Substitutions in a minibinder against a Streptomyces STAS domain-containing protein

The target is a STAS domain-containing protein from Streptomyces.

Target sequence: MLQLIGRRDDLVIAALEGEVDFSTSERVRAAGELLLADCRCLVLDTASLTFIDSSGITALLTLWHRLHQQQGALVLAIPDAALRQRMRYLGLDNILCVTTTLHDALAQAQVLTTAPRPRLLQGEAGPT

Starting binder sequence: SSEEIRDFVEALMRLVLELAESGNADKEFVERLMKLIKKLAKKFDPEVRKLYEEFEKKVKKLLQ

All structures and changes in binding described here are computed predictions, with no laboratory measurement behind them.

The first candidate changes binder isoleucine 5 to arginine, leucine 12 to methionine and aspartate 26 to threonine, and ranks far worse than the starting design, which serves as the reference. Originally, Ile5 in helix 1 rests on target Tyr89, Met12's predecessor grazes the target, and loop residue Asp26 contacts target His65 and His68. The candidate cannot be placed reliably, so its contacts offer no explanation.

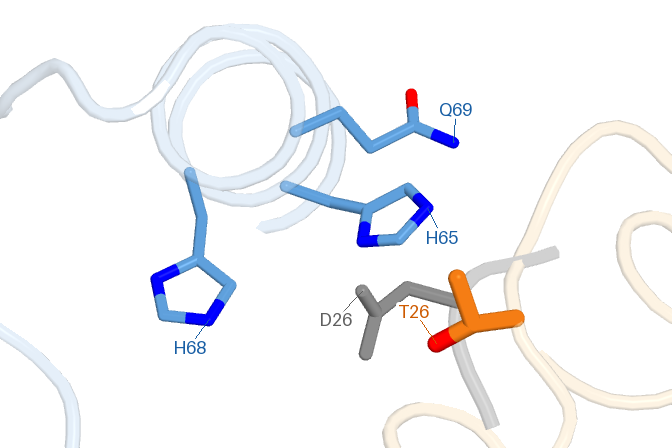
Aspartate 26 to threonine near target His65, His68 and Gln69, with the old side chain gray, the new one orange and target residues blue. These views use one predicted model apiece and draw its polar contacts as dashes; a bond that most other predictions lack is treated as absent in the text.

Changing serine 1 to glutamate, leucine 19 to arginine and asparagine 24 to threonine gives a large predicted loss. Thr24 preserves the loop's backbone hydrogen bond to target Gln69, but Glu1 loses one to target Tyr89, and Arg19 only brushes target His65, where leucine packed. Binder Phe29 also leaves target Leu61. These losses may outweigh new contacts with target Trp64 and His68.

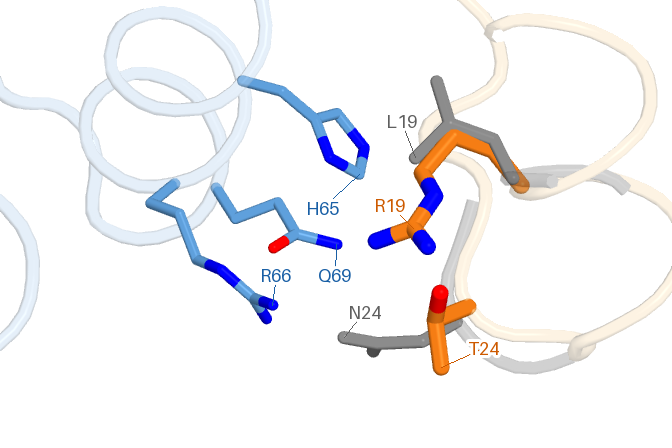
Asparagine 24 to threonine and leucine 19 to arginine, with target His65, Arg66 and Gln69.

A candidate with phenylalanine 8 to isoleucine, leucine 19 to threonine and arginine 32 to aspartate is predicted to bind worse. The smaller Ile8 retains target Ile57 but no longer reaches target Leu90 and Leu92, and the binder shifts. A hydrogen bond from Thr19 to target His65 and a salt bridge from Asp32 to target Arg119 apparently fail to compensate.

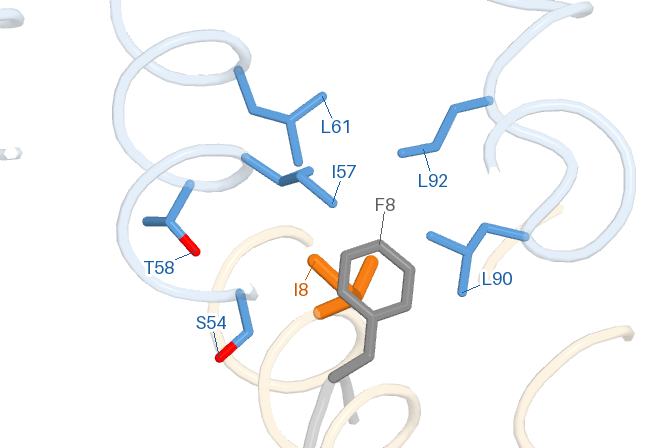
Phenylalanine 8 to isoleucine, with target Ser54, Ile57, Leu90 and Leu92.

In helix 2, phenylalanine 29 to tyrosine, leucine 36 to isoleucine and leucine 40 to asparagine are together expected to hurt greatly. Ile36 keeps leucine's partners, and Asn40 hydrogen-bonds to the backbone of target Leu90. However, Phe29 lay against target Leu61, Trp64 and His65, whereas Tyr29 retains only Trp64, suggesting that the added hydroxyl fits this largely nonpolar site poorly.

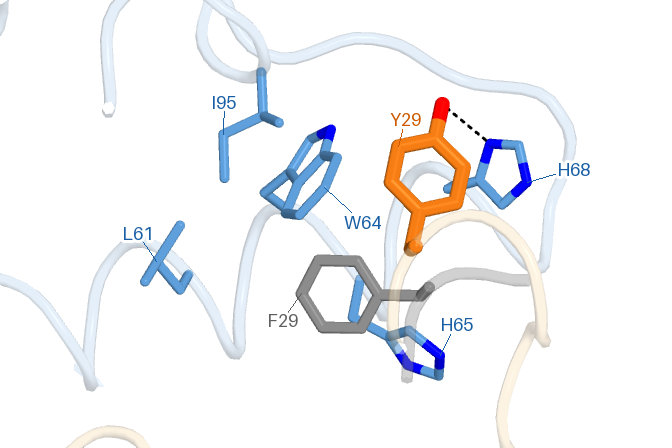
Phenylalanine 29 to tyrosine, with target Leu61, Trp64 and His65.

Substituting leucine 15 to aspartate, leucine 19 to valine and leucine 36 to aspartate is predicted to be very harmful. No dependable binding arrangement emerges. In the reference, Leu15 covers target Thr58 and Leu61, and Leu36 covers target Gly91 and Ile95. Burying carboxylates there would probably cost their hydration without supplying a countercharge.

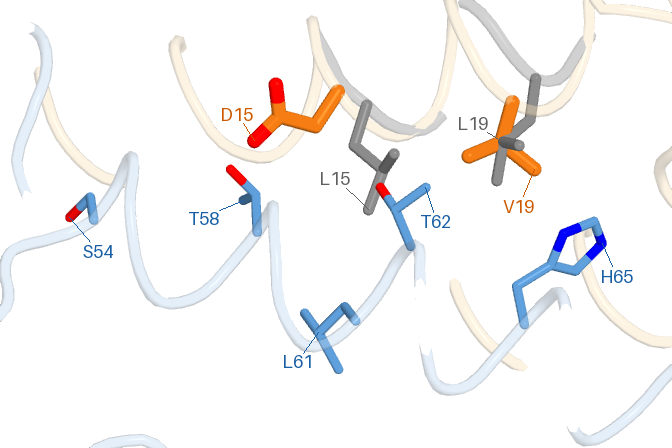
Leucine 15 to aspartate and leucine 19 to valine, overlaid on the reference pose near target Thr58, Leu61 and His65.

The combination of glutamate 4 to isoleucine, leucine 12 to methionine and alanine 25 to methionine ranks worse. Glu4 in helix 1 forms a salt bridge with target Arg86 and leans on target Leu90, while Ile4 holds neither. Both methionines remain marginal contacts, so the missing charge pair is a plausible cause.

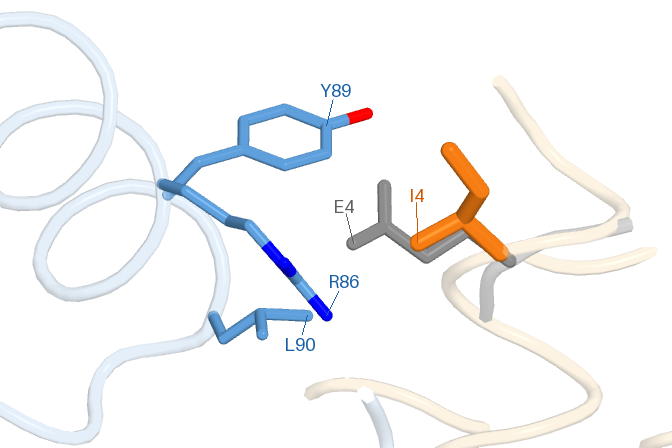
Glutamate 4 to isoleucine, with target Arg86, Tyr89 and Leu90.

A large predicted loss follows from glutamate 4 to aspartate, phenylalanine 8 to leucine and leucine 40 to isoleucine. Asp4 keeps the charge but loses the salt bridge to target Arg86, presumably because it is shorter. Leu8 does not reach target Leu92, and Ile40 stays peripheral. Chemically conservative substitutions can thus still sacrifice reach.

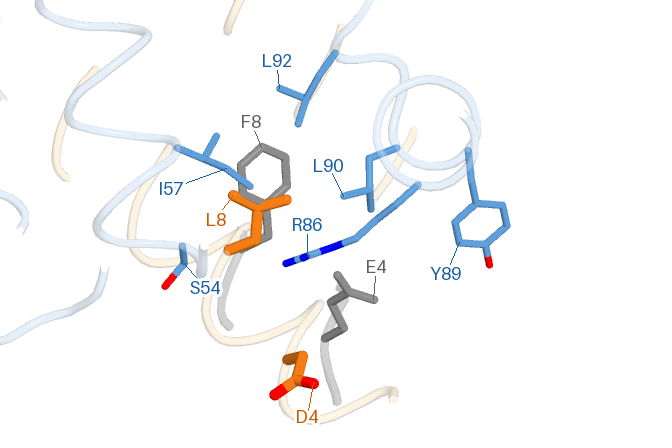
Phenylalanine 8 to leucine and glutamate 4 to aspartate, with target Ile57, Arg86, Leu90 and Leu92.

With glutamate 4 to lysine, leucine 36 to valine and phenylalanine 44 to leucine, the binder is predicted to bind far worse. Lys4 makes no lasting contact and may be repelled by target Arg86. The shorter Val36 keeps target Ile95 but loses Gly91. Binder position 44 has no stable target partner in either form.

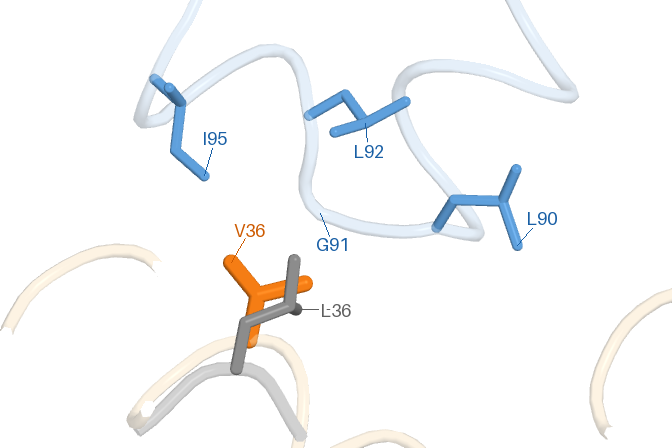
Leucine 36 to valine, with target Gly91 and Ile95.

Changing leucine 15 to tyrosine, aspartate 26 to threonine and arginine 49 to lysine is expected to help, and this candidate becomes the reference. Tyr15 still lies against target Thr58 and adds hydrogen bonds to the side chain and backbone of target Thr62, which leucine's side chain cannot make. Thr26 keeps its backbone bond to target His65 and now packs against His65 and Gln69, while Lys49 in helix 3 makes no lasting contact. Tyrosine's combination of ring and hydroxyl may explain the gain, although it is not tested alone.

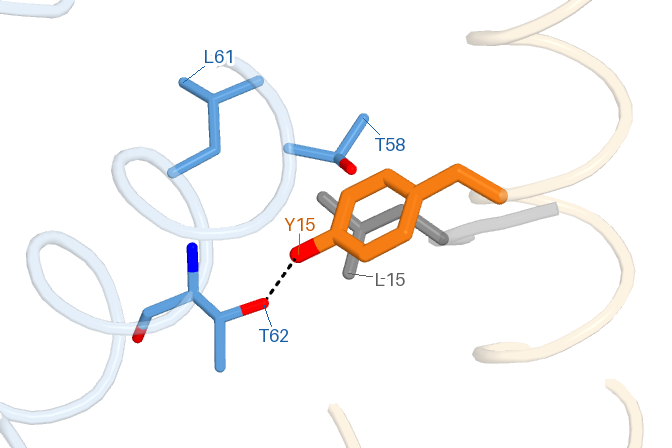
Leucine 15 to tyrosine, with target Thr58, Leu61 and Thr62.

Isoleucine 5 to arginine, aspartate 7 to glutamate and serine 22 to threonine are predicted to be harmless but bring no gain, so the reference stands. Arg5 preserves the packing against target Tyr89, probably through its aliphatic stem, and adds a hydrogen bond to it. Binder positions 7 and 22 have no persistent partners before or after.

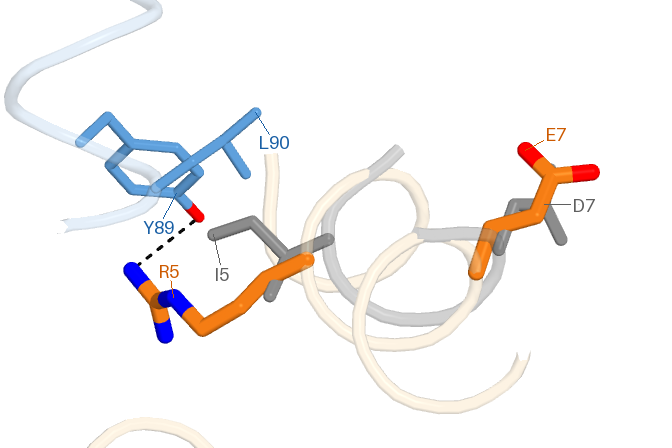
Isoleucine 5 to arginine and aspartate 7 to glutamate, with target Tyr89 and Leu90.

A candidate carrying serine 2 to glutamate, isoleucine 5 to arginine and leucine 40 to asparagine ranks worse. Arg5 hydrogen-bonds to target Tyr89, which Glu2 only skims. Asn40 trades leucine's packing against target Leu90 for a bond to its backbone. The contacts do not clearly explain the loss, but added hydrogen bonds evidently do not ensure a better rank.

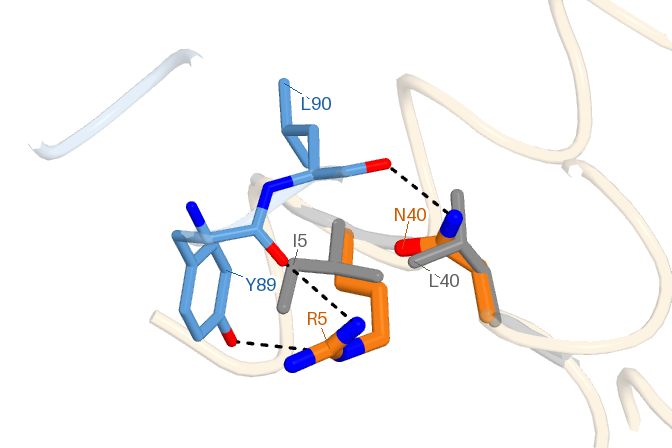
Isoleucine 5 to arginine and leucine 40 to asparagine, with target Tyr89 and Leu90.

Serine 2 to glutamate, aspartate 7 to glutamate and leucine 40 to asparagine are jointly predicted to be harmful. Glu7 gains a hydrogen bond to target Ser54, and Asn40 one to target Leu90. However, binder Ser1 loses its bond to target Tyr89, and Glu4 its packing against target Arg86. Glu2, which has no stable partner, might unsettle the start of helix 1.

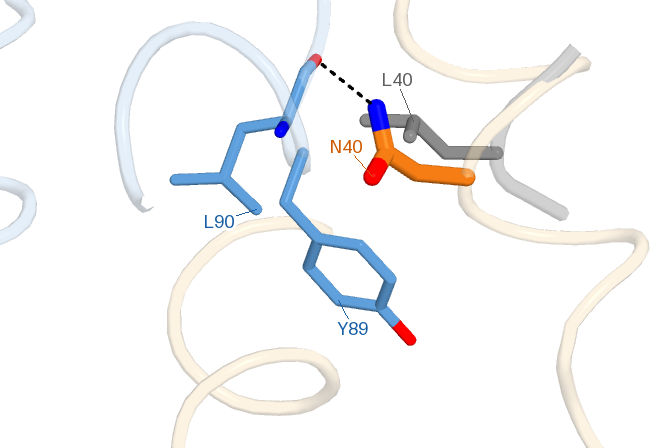
Leucine 40 to asparagine, with target Tyr89 and Leu90.

The candidate with tyrosine 15 to arginine, arginine 32 to methionine and leucine 36 to isoleucine ranks far worse. Its placement is too uncertain to interpret. The substitutions remove the tyrosine that bonds to target Thr62 and the arginine that bonds to the backbone of target Asn94, and either could matter.

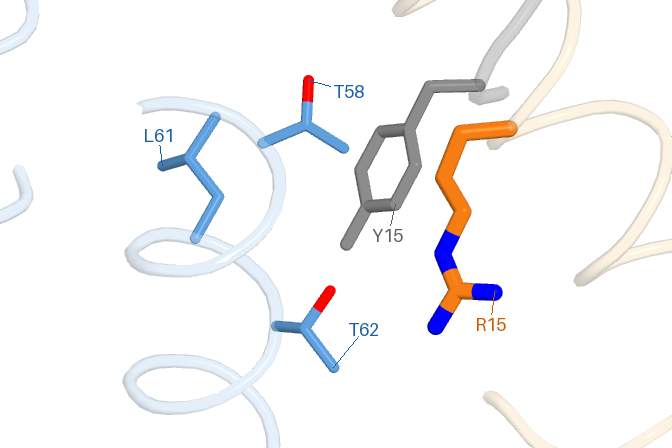
Tyrosine 15 to arginine, with target Thr58, Leu61 and Thr62.

Leucine 12 to threonine, phenylalanine 29 to leucine and arginine 32 to glycine are expected to hurt severely. Again, no reliable complex is obtained. In the reference, Phe29 and Arg32 both press against target Trp64, so shrinking them probably leaves that ring less covered. Glycine may also destabilize helix 2.

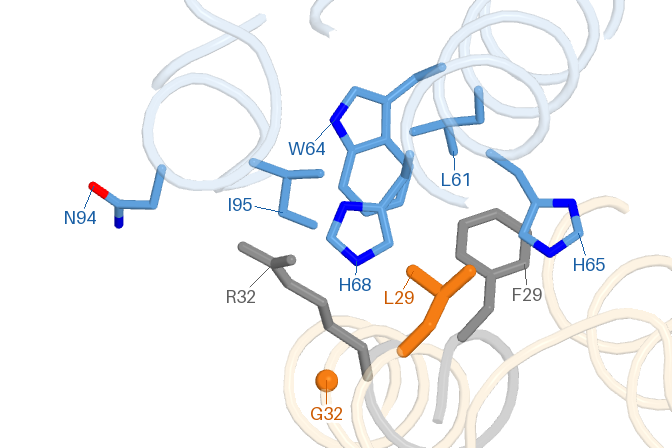
Phenylalanine 29 to leucine and arginine 32 to glycine, with target Leu61, Trp64, His65 and Asn94.

Substituting serine 1 to alanine, alanine 11 to glutamate and arginine 32 to tyrosine gives a predicted loss. Ala1 touches target Tyr89 without the former hydrogen bond, and Glu11 settles against target Ser54. Tyr32 meets target Ile95 and Leu120 in place of Trp64 and Asn94, suggesting that a ring does not replace arginine's combined packing and hydrogen bonding.

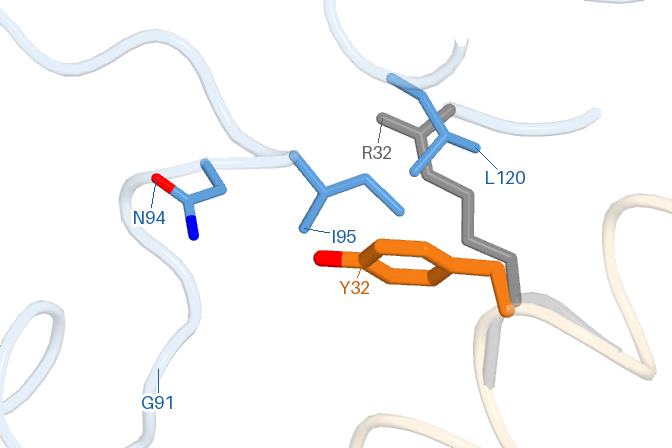
Arginine 32 to tyrosine, with the old binder overlaid on the new pose near target Asn94, Ile95 and Leu120.

With aspartate 7 to glutamate, alanine 11 to valine and leucine 51 to arginine, the candidate is predicted to bind better and becomes the reference. Glu7 hydrogen-bonds to target Ser54, whereas the preceding reference's Asp7 had no lasting partner. Val11 packs against the same serine, which alanine only grazed, and Arg51 in helix 3 stays out of the interface. Because Glu7 also appears in candidates that bring no gain, valine's modest extra bulk is the likelier contributor, though this is not isolated.

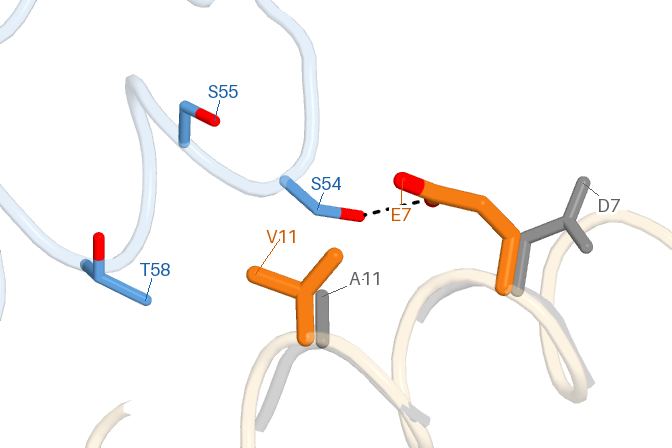
Alanine 11 to valine and aspartate 7 to glutamate, with target Ser54, Ser55 and Thr58.

Combining isoleucine 5 to arginine, serine 22 to threonine and leucine 40 to asparagine ranks about the same, and the reference is retained. Arg5 and Asn40 add hydrogen bonds to target Tyr89 and Leu90, respectively, while binder Phe8 loses contact with target Ser54 and Thr22 remains unengaged. The new bonds may only repay the cost of removing water from these polar groups.

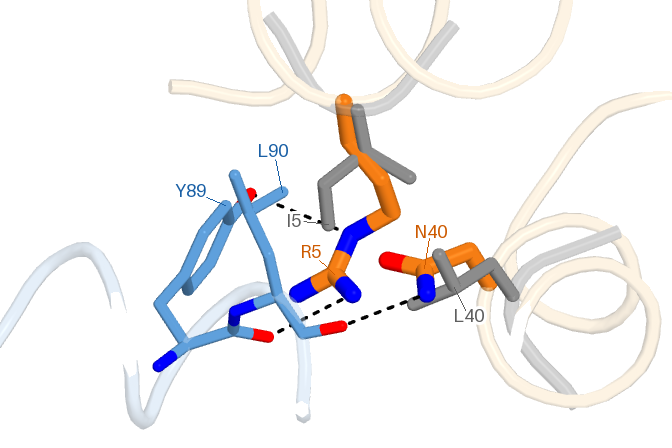
Isoleucine 5 to arginine and leucine 40 to asparagine, beside target Tyr89 and Leu90.

The best design ranks better than the start and has a confidently predicted interface. It carries Tyr15, Thr26 and Lys49 from one candidate, and Glu7, Val11 and Arg51 from another.

Final binder sequence: SSEEIREFVEVLMRYVLELAESGNATKEFVERLMKLIKKLAKKFDPEVKKRYEEFEKKVKKLLQ

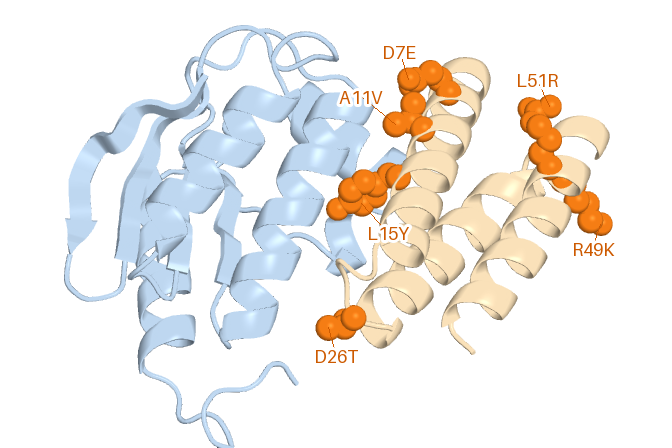
The final complex, with the target pale blue, the binder pale orange and side chains that differ from the start as orange spheres.

The predictions favor a hydrophobic binder face bordered by polar side chains long enough to reach their partners, although each position's role is inferred from grouped substitutions. Phe8 covers target Ile57, Leu90 and Leu92, Phe29 covers target Leu61, Trp64 and His65, and Leu36 lies over target Gly91. Around them, the favored residues are Glu4 to pair with target Arg86, Tyr15 to pack while bonding to target Thr62, and Arg32 to span target Trp64 and Asn94. Target Ser54 is best served by a small nonpolar Val11 with Glu7 alongside, and the binder loop at positions 24 and 26 supplies backbone hydrogen bonds.

The predictions disfavor smaller side chains at binder positions 8 and 29, a hydroxyl on the ring at 29, a shorter, neutral or positive residue at 4, charge at 15 or 36, and replacement of Arg32. Every candidate that alters binder Leu12, Leu19 or Leu36 also ranks worse, and extra hydrogen bonds to target Tyr89 and Leu90 bring no predicted gain.